# Mutating an antibody Fv against a DUF1508 protein

The target is a DUF1508 domain-containing protein from Nisaea: MIEIYIECWASPDGIRYPWSIWQDGRQVDSSHATSLYENPDEAEEAARKYCNDVLKTSPSNVVRL

The starting Fv, its heavy (HC) and light (LC) chains each numbered sequentially: VH: EVQLQQSGAELVRPGALVKLSCKASGFSITGKYVHWVKQRPEQGLEWIGWIDTGDGEAIYDPRFRGKASITADTSSNTAYLQLSSLTSEDAAVYYCATIAGDDGRARLYWGQGTTLTVSA VL: DIQMTQSPSSLFASLGGKVTITCKASQDISNELAWFQHKPGKGPRLLIHYASKLEPGIPSRFSGSGSGRDYSFSISNLEPEDIATYYCLQSWSMKTFGGGTKLEIK

Modelled complex:
């Protein structure tokens, strides 16, 4: 089961939307503070692309917080 | 068992400094985003800020800049919230939270809260 | 700065009944809204995210709806365990909680 979390947080450079990817409850990757997205849709698109390209599967759940 | 265990209740004097802790067990906080939230009965919940434990970068809501300092020590699996120049407005329950895995899925976990009392 | 206006601040309801809580944002937040349950002595519990998506393991009697600036949260078939304070949270621009709604059940 692949889950994506998109979070919203302030930074010195503006608002950011970091993501983390979880497989069967274990974190398998995340963005870093240097991965800058201007909105949560861009962050989700990047995280979904990672799932498709690296994990070869679609996420079962995407949580935006 | 996945758990965030926070330090015990604090009674401090105005103008003092306090450092609250949030220890993870059952998972590593390395590479996690750890959040801190303030809760006062009349004011509800307020998001203080976050730390990326991967690089140690902490980020604060503007209302808490100059008041809060968030750090983490991955070797002890613990995040910290330091509050300075304490006043009665800082008396609250403070929660830490992070996304972690349990029972084959990820979810948002919260500590039990730490009560901070500021005495005259 | 996005302000969240949550209504009502408190509710009384009967077991088996239904309640509805609303949150209004000061600007369009594009469904970046979550609902939390908070009981004394525990951390908040995420119930609903992205306005209407129920978290796994949360009973289906909890529901959310809305878009733009106007969002609603409902609990049907109220149970004693639903006694809590409920908060909305916007995450479109930073994070802002609503003022909370204290639910009492008799």
């Amino acid at each position: 089961m692949i889950e994506i979390y998109i979070e919203c947080w302030a930074s010195p450079d503006g608002i950011r939307y970091p993501w983390s990817i979880w497989q069967d409850g274990r974190q398998v990757d995340s963005s870093h503070a240097t991965s800058l997205y201007e909105n949560p849709d861009e962050a989700e698109e990047a995280a979904r692309k990672y799932c498709n390209d690296v994990l070869k599967t679609s996420p079962s759940n995407v949580v935006r917080l | 068992e996945v758990q965030l265990q926070q330090s015990g209740a604090e009674l401090v004097r105005p103008g003092a400094l306090v450092k609250l802790s949030c220890k993870a067990s059952g998972f590593s906080i390395t590479g996690k985003y750890v959040h801190w939230v303030k809760q006062r009965p009349e004011q509800g919940l307020e998001w203080i800020g976050w730390i990326d434990t991967g690089d140690g970068e902490a980020i604060y809501d503007p209302r808490f800049r100059g008041k809060a300092s968030i750090t983490a020590d991955t070797s002890s699996n613990t995040a910290y919230l330091q509050l300075s120049s304490l006043t009665s407005e800082d008396a609250a329950v403070y929660y830490c939270a992070t996304i972690a895995g349990d029972d084959g899925r990820a979810r948002l976990y919260w500590g039990q809260g730490t009560t901070l009392t500021v005495s005259a | 700065d996005i302000q969240m206006t949550q209504s009502p601040s408190s509710l009384f309801a009967s077991l088996g009944g239904k309640v509805t809580i609303t949150c209004k944002a000061s600007q369009d937040i594009s469904n970046e809204l979550a609902w939390f349950q908070h009981k004394p002595g525990k951390g908040p519990r995420l119930l609903i995210h992205y306005a209407s998506k129920l978290e796994p393991g949360i009973p289906s009697r909890f529901s959310g709806s809305g878009s733009g600036r106007d969002y609603s949260f409902s609990i049907s078939n109220l149970e004693p365990e639903d006694i809590a304070t409920y908060y909305c949270l916007q995450s479109w621009s930073m994070k802002t909680f609503g003022g909370g709604t204290k639910l009492e059940i008799k």

All structures and binding changes here are computer predictions, not laboratory measurements.

## Step 1. HC 107

Owing to HC p.Arg107Glu, the complex is predicted to stay about as stable as before. Both side chains only graze target Tyr5 from CDR-H3, which may explain why reversing the charge matters little. HC Ala106 loses its packing against Tyr5. The starting design remains the template for further mutation.

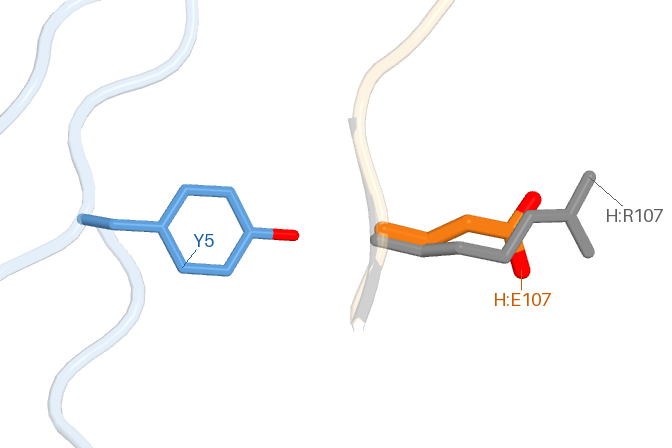
HC p.Arg107Glu beside target Tyr5, with the old side chain gray, the new one orange and target residues blue. In every panel, a dashed line is a polar contact in that particular model; only those that persist from model to model count as bonds in the text.

## Step 2. HC 104 and 106, LC 50

As far as predicted binding goes, combining HC p.Gly104Asn, HC p.Ala106Tyr and LC p.Tyr50Trp is highly detrimental. The variant cannot be placed reliably on the target. In the template, HC Gly104 hydrogen-bonds through its backbone to target Gly25, HC Ala106 does so to target Glu3 and Tyr5, and LC Tyr50 rests against target Arg64. Larger side chains may crowd these close approaches, but no single mutation can be blamed. All are dropped.

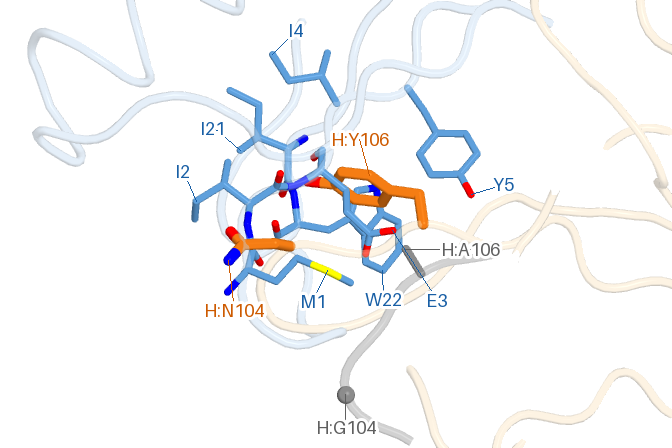
HC p.Ala106Tyr and p.Gly104Asn overlaid on the template's pose, near target Glu3, Tyr5 and Trp22.

## Step 3. HC 33

With HC p.Tyr33Trp, the binder is expected to hold the target about as tightly. In CDR-H1, tyrosine packs against target Pro18 and hydrogen-bonds to the backbone of target Ser31. Tryptophan gives up that bond but spreads across target Glu7, Trp9, Pro18, Trp19, Ser20 and Ser30, perhaps an even trade. Tyrosine stays.

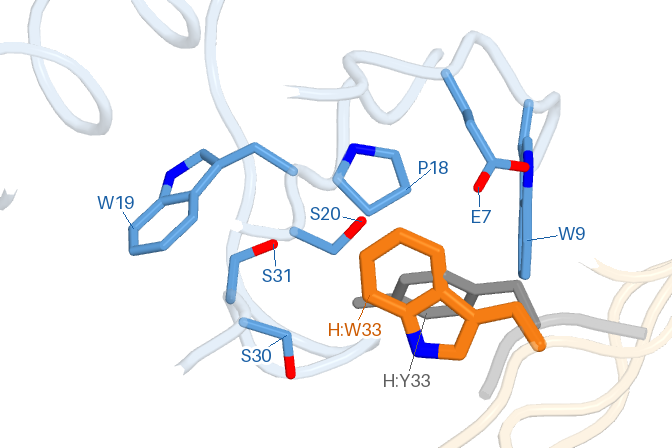
HC p.Tyr33Trp among target residues including Glu7, Trp9, Pro18 and Ser31.

## Step 4. HC 33, LC 94 and 95

Owing to HC p.Tyr33Thr, LC p.Met94Leu and LC p.Lys95Met together, the modelled complex weakens sharply, leaving no dependable pose. Threonine lacks the ring that meets target Pro18, leucine reshapes the contact with target Ala10 and Ile15, and methionine cannot supply lysine's hydrogen bond to the backbone of target Leu65. Any of these could contribute. The template is unchanged.

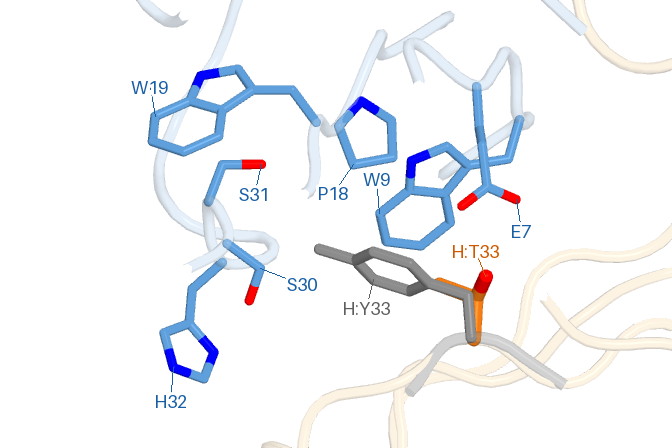
HC p.Tyr33Thr overlaid on the template's pose, near target Trp9, Pro18 and Ser31.

## Step 5. HC 101, LC 32 and 94

For predicted binding, the combination of HC p.Gly101Asn, LC p.Glu32Leu and LC p.Met94Leu is beneficial. HC Asn101 packs against target Gly25, which glycine only brushed. LC Leu32 still lies against target Arg64, though without glutamate's salt bridge or its packing on target Pro40. LC Leu94 touches target Ala10 and Ile15 more lightly than methionine did. Elsewhere, HC Tyr33 reaches target His32 and LC Pro56 reaches target Asn61.

The credit cannot be divided, but the salt bridge appears dispensable, and LC Leu94 seems unlikely to explain step 4 alone. All three mutations enter the template.

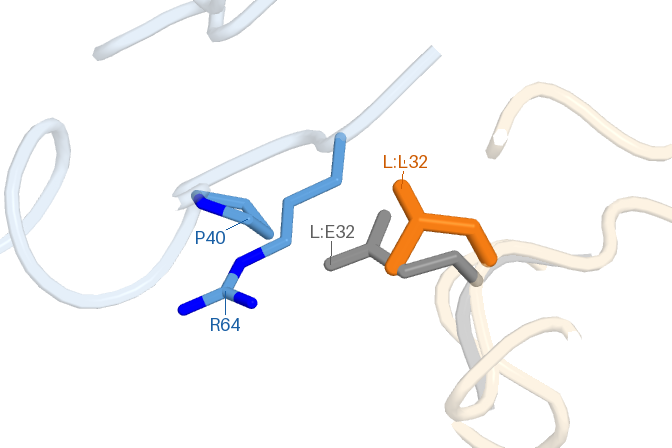
LC p.Glu32Leu beside target Pro40 and Arg64.

## Step 6. HC 31

With HC p.Gly31Asn, the binder is predicted to grip the target more tightly. Glycine's backbone hydrogen bond to target Gln27, present at the start, has faded to a slight touch in the current template. With asparagine it returns. Because the bond uses the backbone, the less flexible residue may help by steadying CDR-H1. LC Trp92 also gains packing on target Tyr17, while HC Arg105 loses a salt bridge to target Glu3. The mutation is carried forward.

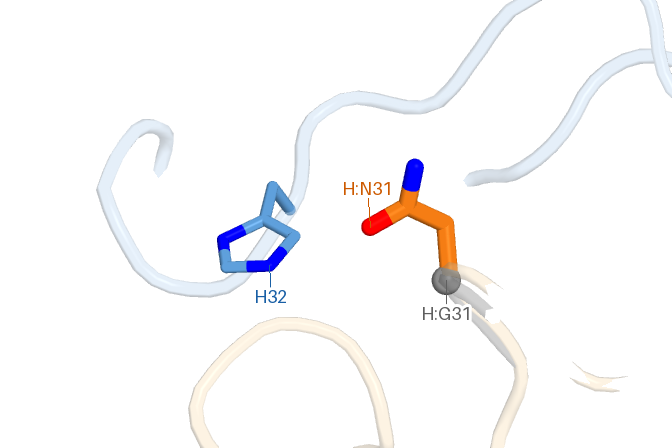
HC p.Gly31Asn with target His32.

## Step 7. LC 92

Owing to LC p.Trp92Val, the modelled complex weakens. Valine keeps the backbone hydrogen bond from CDR-L3 to target Tyr17 but loses the packing against Tyr17 and target Pro40, suggesting that the broad indole ring matters. Elsewhere, LC His49 gains a hydrogen bond to the backbone of target Val62, and HC Trp50 loses one to that of target Cys8. Tryptophan stays.

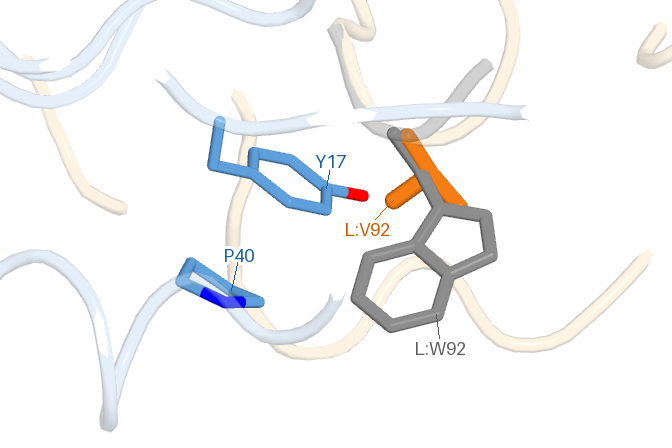
LC p.Trp92Val beside target Tyr17 and Pro40.

## Step 8. HC 107

As far as binding the target goes, HC p.Arg107Tyr is predicted to be very detrimental, and no trustworthy pose emerges. Arginine's slight contact with target Tyr5 does not explain this. Since glutamate was tolerated, CDR-H3 may accept a flexible, charged side chain here more readily than a rigid ring. The template keeps arginine.

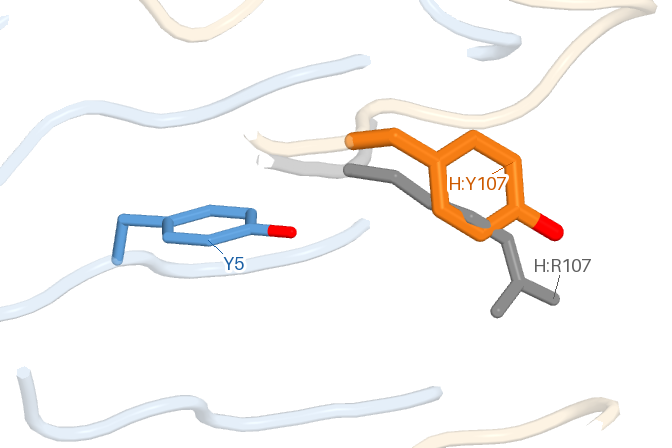
HC p.Arg107Tyr beside target Tyr5.

## Step 9. LC 49

With LC p.His49Met, the binder is expected to bind far less tightly, and its placement becomes uncertain. This framework histidine packs against Val63 in the target's last strand. Methionine would seem a natural partner for valine, so histidine's flat shape or polarity may count for more than hydrophobicity. The mutation is discarded.

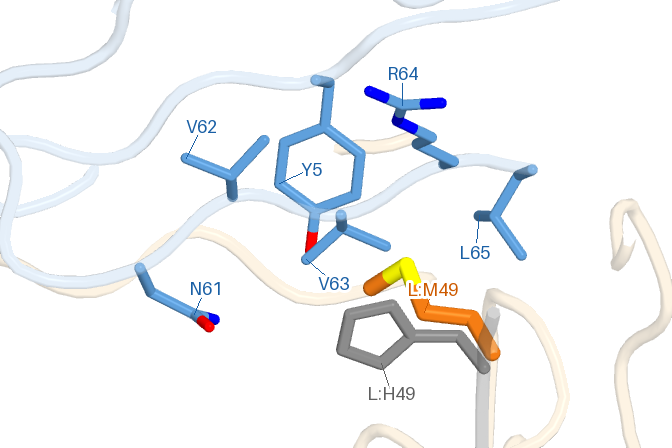
LC p.His49Met overlaid on the template's pose, near target Tyr5 and Asn61 through Leu65.

## Step 10. HC 104 and 108, LC 91

Owing to the combination of HC p.Gly104Ser, HC p.Leu108Ala and LC p.Ser91Pro, the predicted complex weakens greatly and has no reliable arrangement. In the template, HC Gly104 bonds to target Gly25, HC Leu108 skims target Tyr5 and Leu65, and LC Ser91 packs against Leu65. Removing a glycine and adding a proline both restrict the backbone and could distort the CDR3 loops, though the cause is not isolated. None is kept.

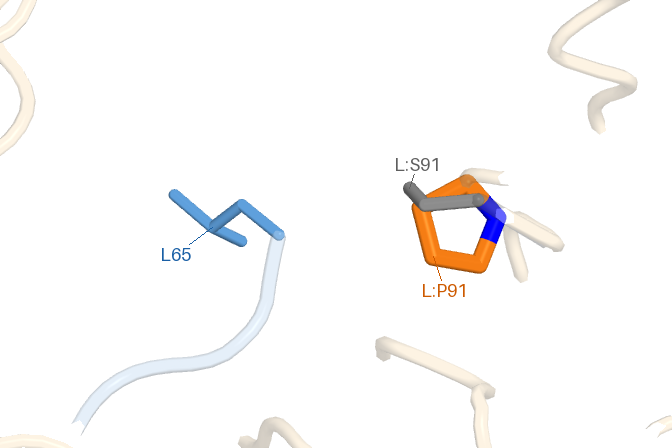
LC p.Ser91Pro overlaid on the template's pose, beside target Leu65.

## Step 11. HC 31, 50 and 104

For predicted binding, HC p.Asn31Gln, p.Trp50Phe and p.Gly104Ala together are strongly detrimental. No credible pose is found. The original residues hydrogen-bond to target Gln27, Cys8 and Gly25, respectively, and HC Trp50 also packs against target Trp9. Phenylalanine offers a smaller ring with no NH donor. Asparagine, serine and alanine at HC 104 have now all accompanied large losses, but always alongside other mutations. The template stands.

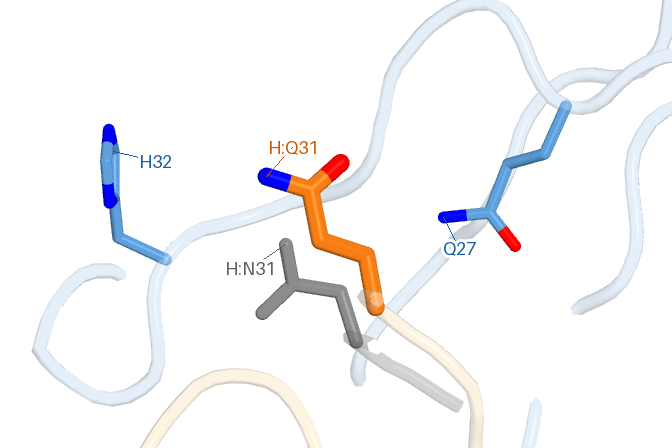
HC p.Asn31Gln with target Gln27 and His32.

## Step 12. HC 33, 55 and 101

With HC p.Tyr33Phe, p.Asp55Asn and p.Asn101Ser, the binder is predicted to bind much less tightly, without settling into a clear pose. HC Tyr33 in the template lies against target Glu7, Trp9 and Pro18, and phenylalanine removes its hydroxyl. Serine shortens the side chain that meets target Gly25, while HC Asp55 has no consistent target contact to lose. Their effects cannot be separated, and all are dropped.

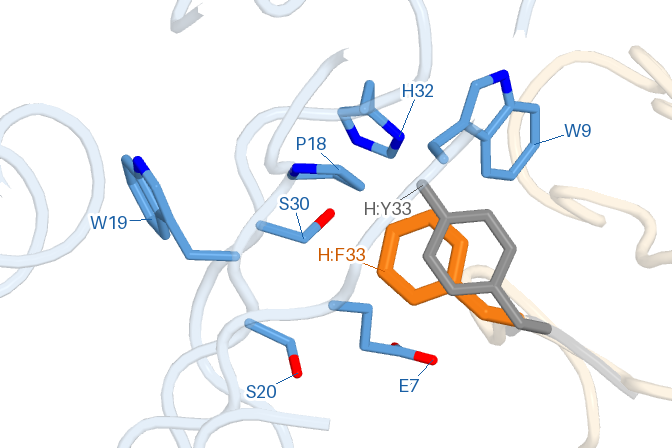
HC p.Tyr33Phe among target residues including Glu7, Trp9, Pro18 and His32.

## Step 13. HC 59, LC 50 and 95

Owing to HC p.Ile59Pro, LC p.Tyr50Phe and LC p.Lys95His together, the modelled complex weakens markedly. HC Pro59 still packs against target Trp9 and Ala10, and LC Phe50 against target Arg64. LC His95, however, trades lysine's hydrogen bond to the backbone of target Leu65 for packing on target Cys8.

HC Trp50 also loses its bond to Cys8, and LC Trp92 its packing on target Tyr17. New contacts from HC Asp52 to target Ala33 and from LC Leu94 to Ala10 apparently do not compensate. The lysine is a plausible but unproven cause, and the template is retained.

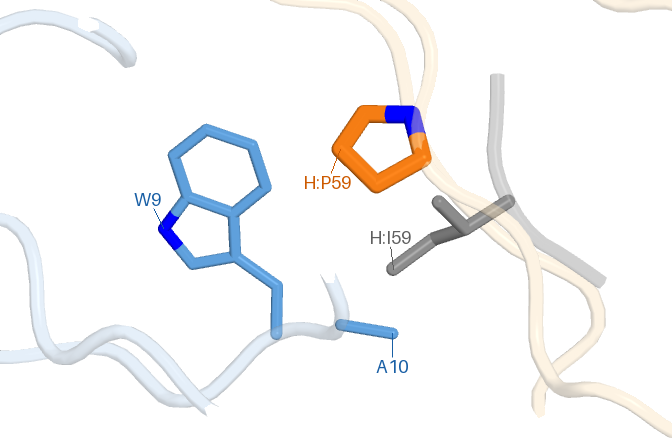
HC p.Ile59Pro beside target Trp9 and Ala10.

## Step 14. HC 52

As far as binding the target goes, HC p.Asp52His is predicted to be highly beneficial. In CDR-H2, aspartate packs against target Trp9, whereas histidine meets both Trp9 and target His32. HC Tyr33 and HC Asp55 each gain a hydrogen bond to His32, although Tyr33 gives up packing on target Pro18. An imidazole ring probably suits these aromatic neighbors better than a carboxylate, and may hold His32 where its partners can reach it. This variant becomes the template.

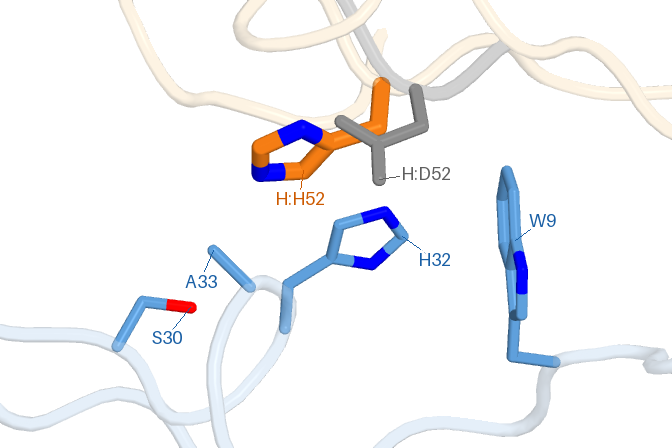
HC p.Asp52His with target Trp9, Ser30, His32 and Ala33.

## Step 15. HC 32

With HC p.Lys32Val, the binder is expected to bind about as tightly. Lysine packs against target Trp22 and Gln27, which the shorter valine hardly reaches. That packing and the positive charge therefore seem to add little. Lysine is retained.

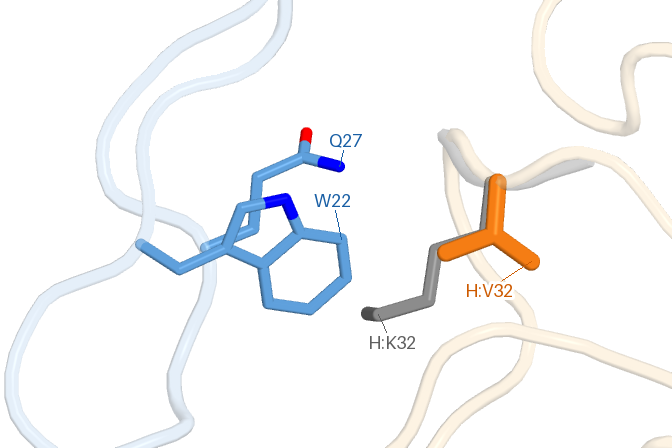
HC p.Lys32Val beside target Trp22 and Gln27.

## Step 16. HC 57

Owing to HC p.Glu57Ser, the predicted stability of the complex hardly changes. Glutamate grazes target Trp9, and serine grazes both Trp9 and target His32. This CDR-H2 position appears too peripheral for the change in size or charge to matter. The template keeps glutamate.

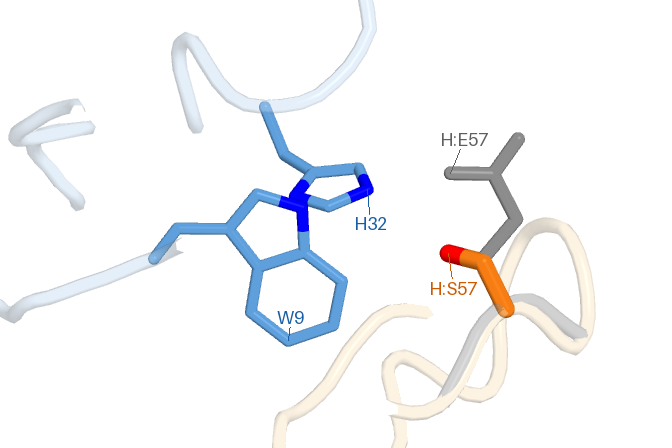
HC p.Glu57Ser near target Trp9 and His32.

## Step 17. HC 33

For predicted binding, HC p.Tyr33Phe on its own is severely detrimental. The ring still packs against target Glu7 and Trp9, but exchanges target His32 for Pro18 and cannot hydrogen-bond to His32. HC His52 also loses contact with His32, HC Trp50 loses its bond to target Cys8, and LC Leu94 shifts from target Ile15 to Ala10.

The hydroxyl thus seems to anchor a wider network. Tryptophan managed without it in step 3, but offered a larger surface and was tried before HC His52 arrived. Tyrosine stays.

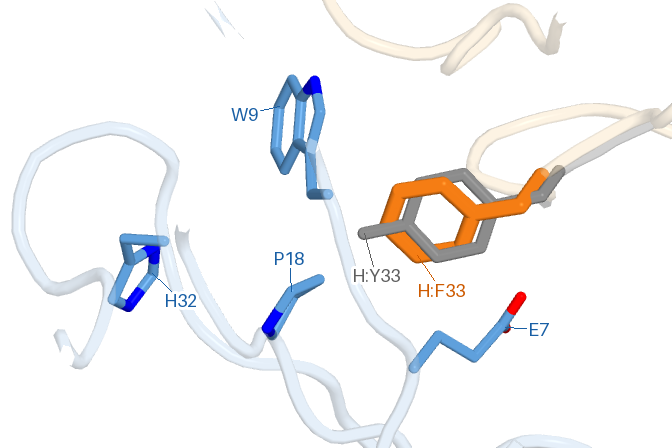
HC p.Tyr33Phe with target Glu7, Trp9, Pro18 and His32.

## Step 18. LC 94

With LC p.Leu94Phe, the binder is predicted to hold the target far less tightly. Leucine packs against target Ile15, while phenylalanine meets target Ala10 instead. Added contacts from HC Glu57 to target Trp9 and from LC Pro56 to target Asn61 do not rescue it. Methionine and leucine both fit here, so the rigid ring may be the problem, though the contacts only partly explain so large a loss. Leucine stays.

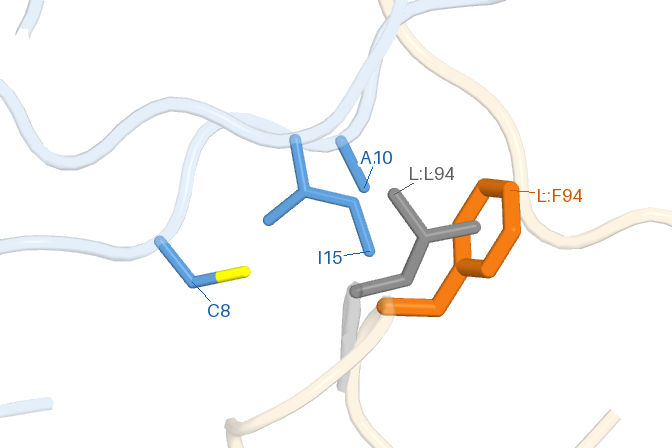
LC p.Leu94Phe with target Cys8, Ala10 and Ile15.

## What this target wants from a binder

The best design is the template from step 14, with a confidently modelled interface and far better predicted binding than the start. It carries HC p.Gly31Asn, p.Asp52His and p.Gly101Asn, plus LC p.Glu32Leu and p.Met94Leu.

Its sequence is: VH: EVQLQQSGAELVRPGALVKLSCKASGFSITNKYVHWVKQRPEQGLEWIGWIHTGDGEAIYDPRFRGKASITADTSSNTAYLQLSSLTSEDAAVYYCATIANDDGRARLYWGQGTTLTVSA VL: DIQMTQSPSSLFASLGGKVTITCKASQDISNLLAWFQHKPGKGPRLLIHYASKLEPGIPSRFSGSGSGRDYSFSISNLEPEDIATYYCLQSWSLKTFGGGTKLEIK

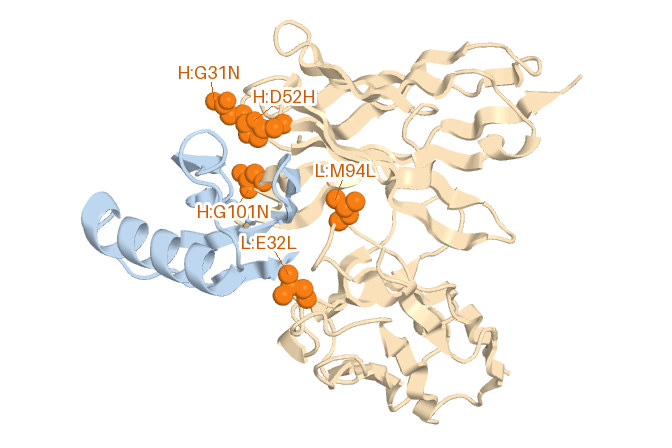
The whole final complex, with the target pale blue, the binder pale orange and side chains that differ from the start as orange spheres.

Around target Trp9 and His32, the predictions favor rings that can also hydrogen-bond. Single mutations support histidine at HC 52 and tyrosine at HC 33, with HC Trp50 and Asp55 completing the modelled network. They also favor asparagine at HC 31 near target Gln27, tryptophan at LC 92 against target Tyr17 and Pro40, histidine at LC 49 against target Val63, and an aliphatic side chain at LC 94 beside target Ile15.

Less directly, they favor keeping HC Gly104 and Ala106 small where their backbones bond to the target, and keeping LC Lys95 as a donor to target Leu65. HC Asn101 and LC Leu32 are supported only as part of a combination. HC 32 and 57 appear to allow smaller, uncharged residues.

The predictions argue against phenylalanine at HC 33 or LC 94, valine at LC 92, methionine at LC 49 and tyrosine at HC 107, even though that last position tolerates a charge reversal.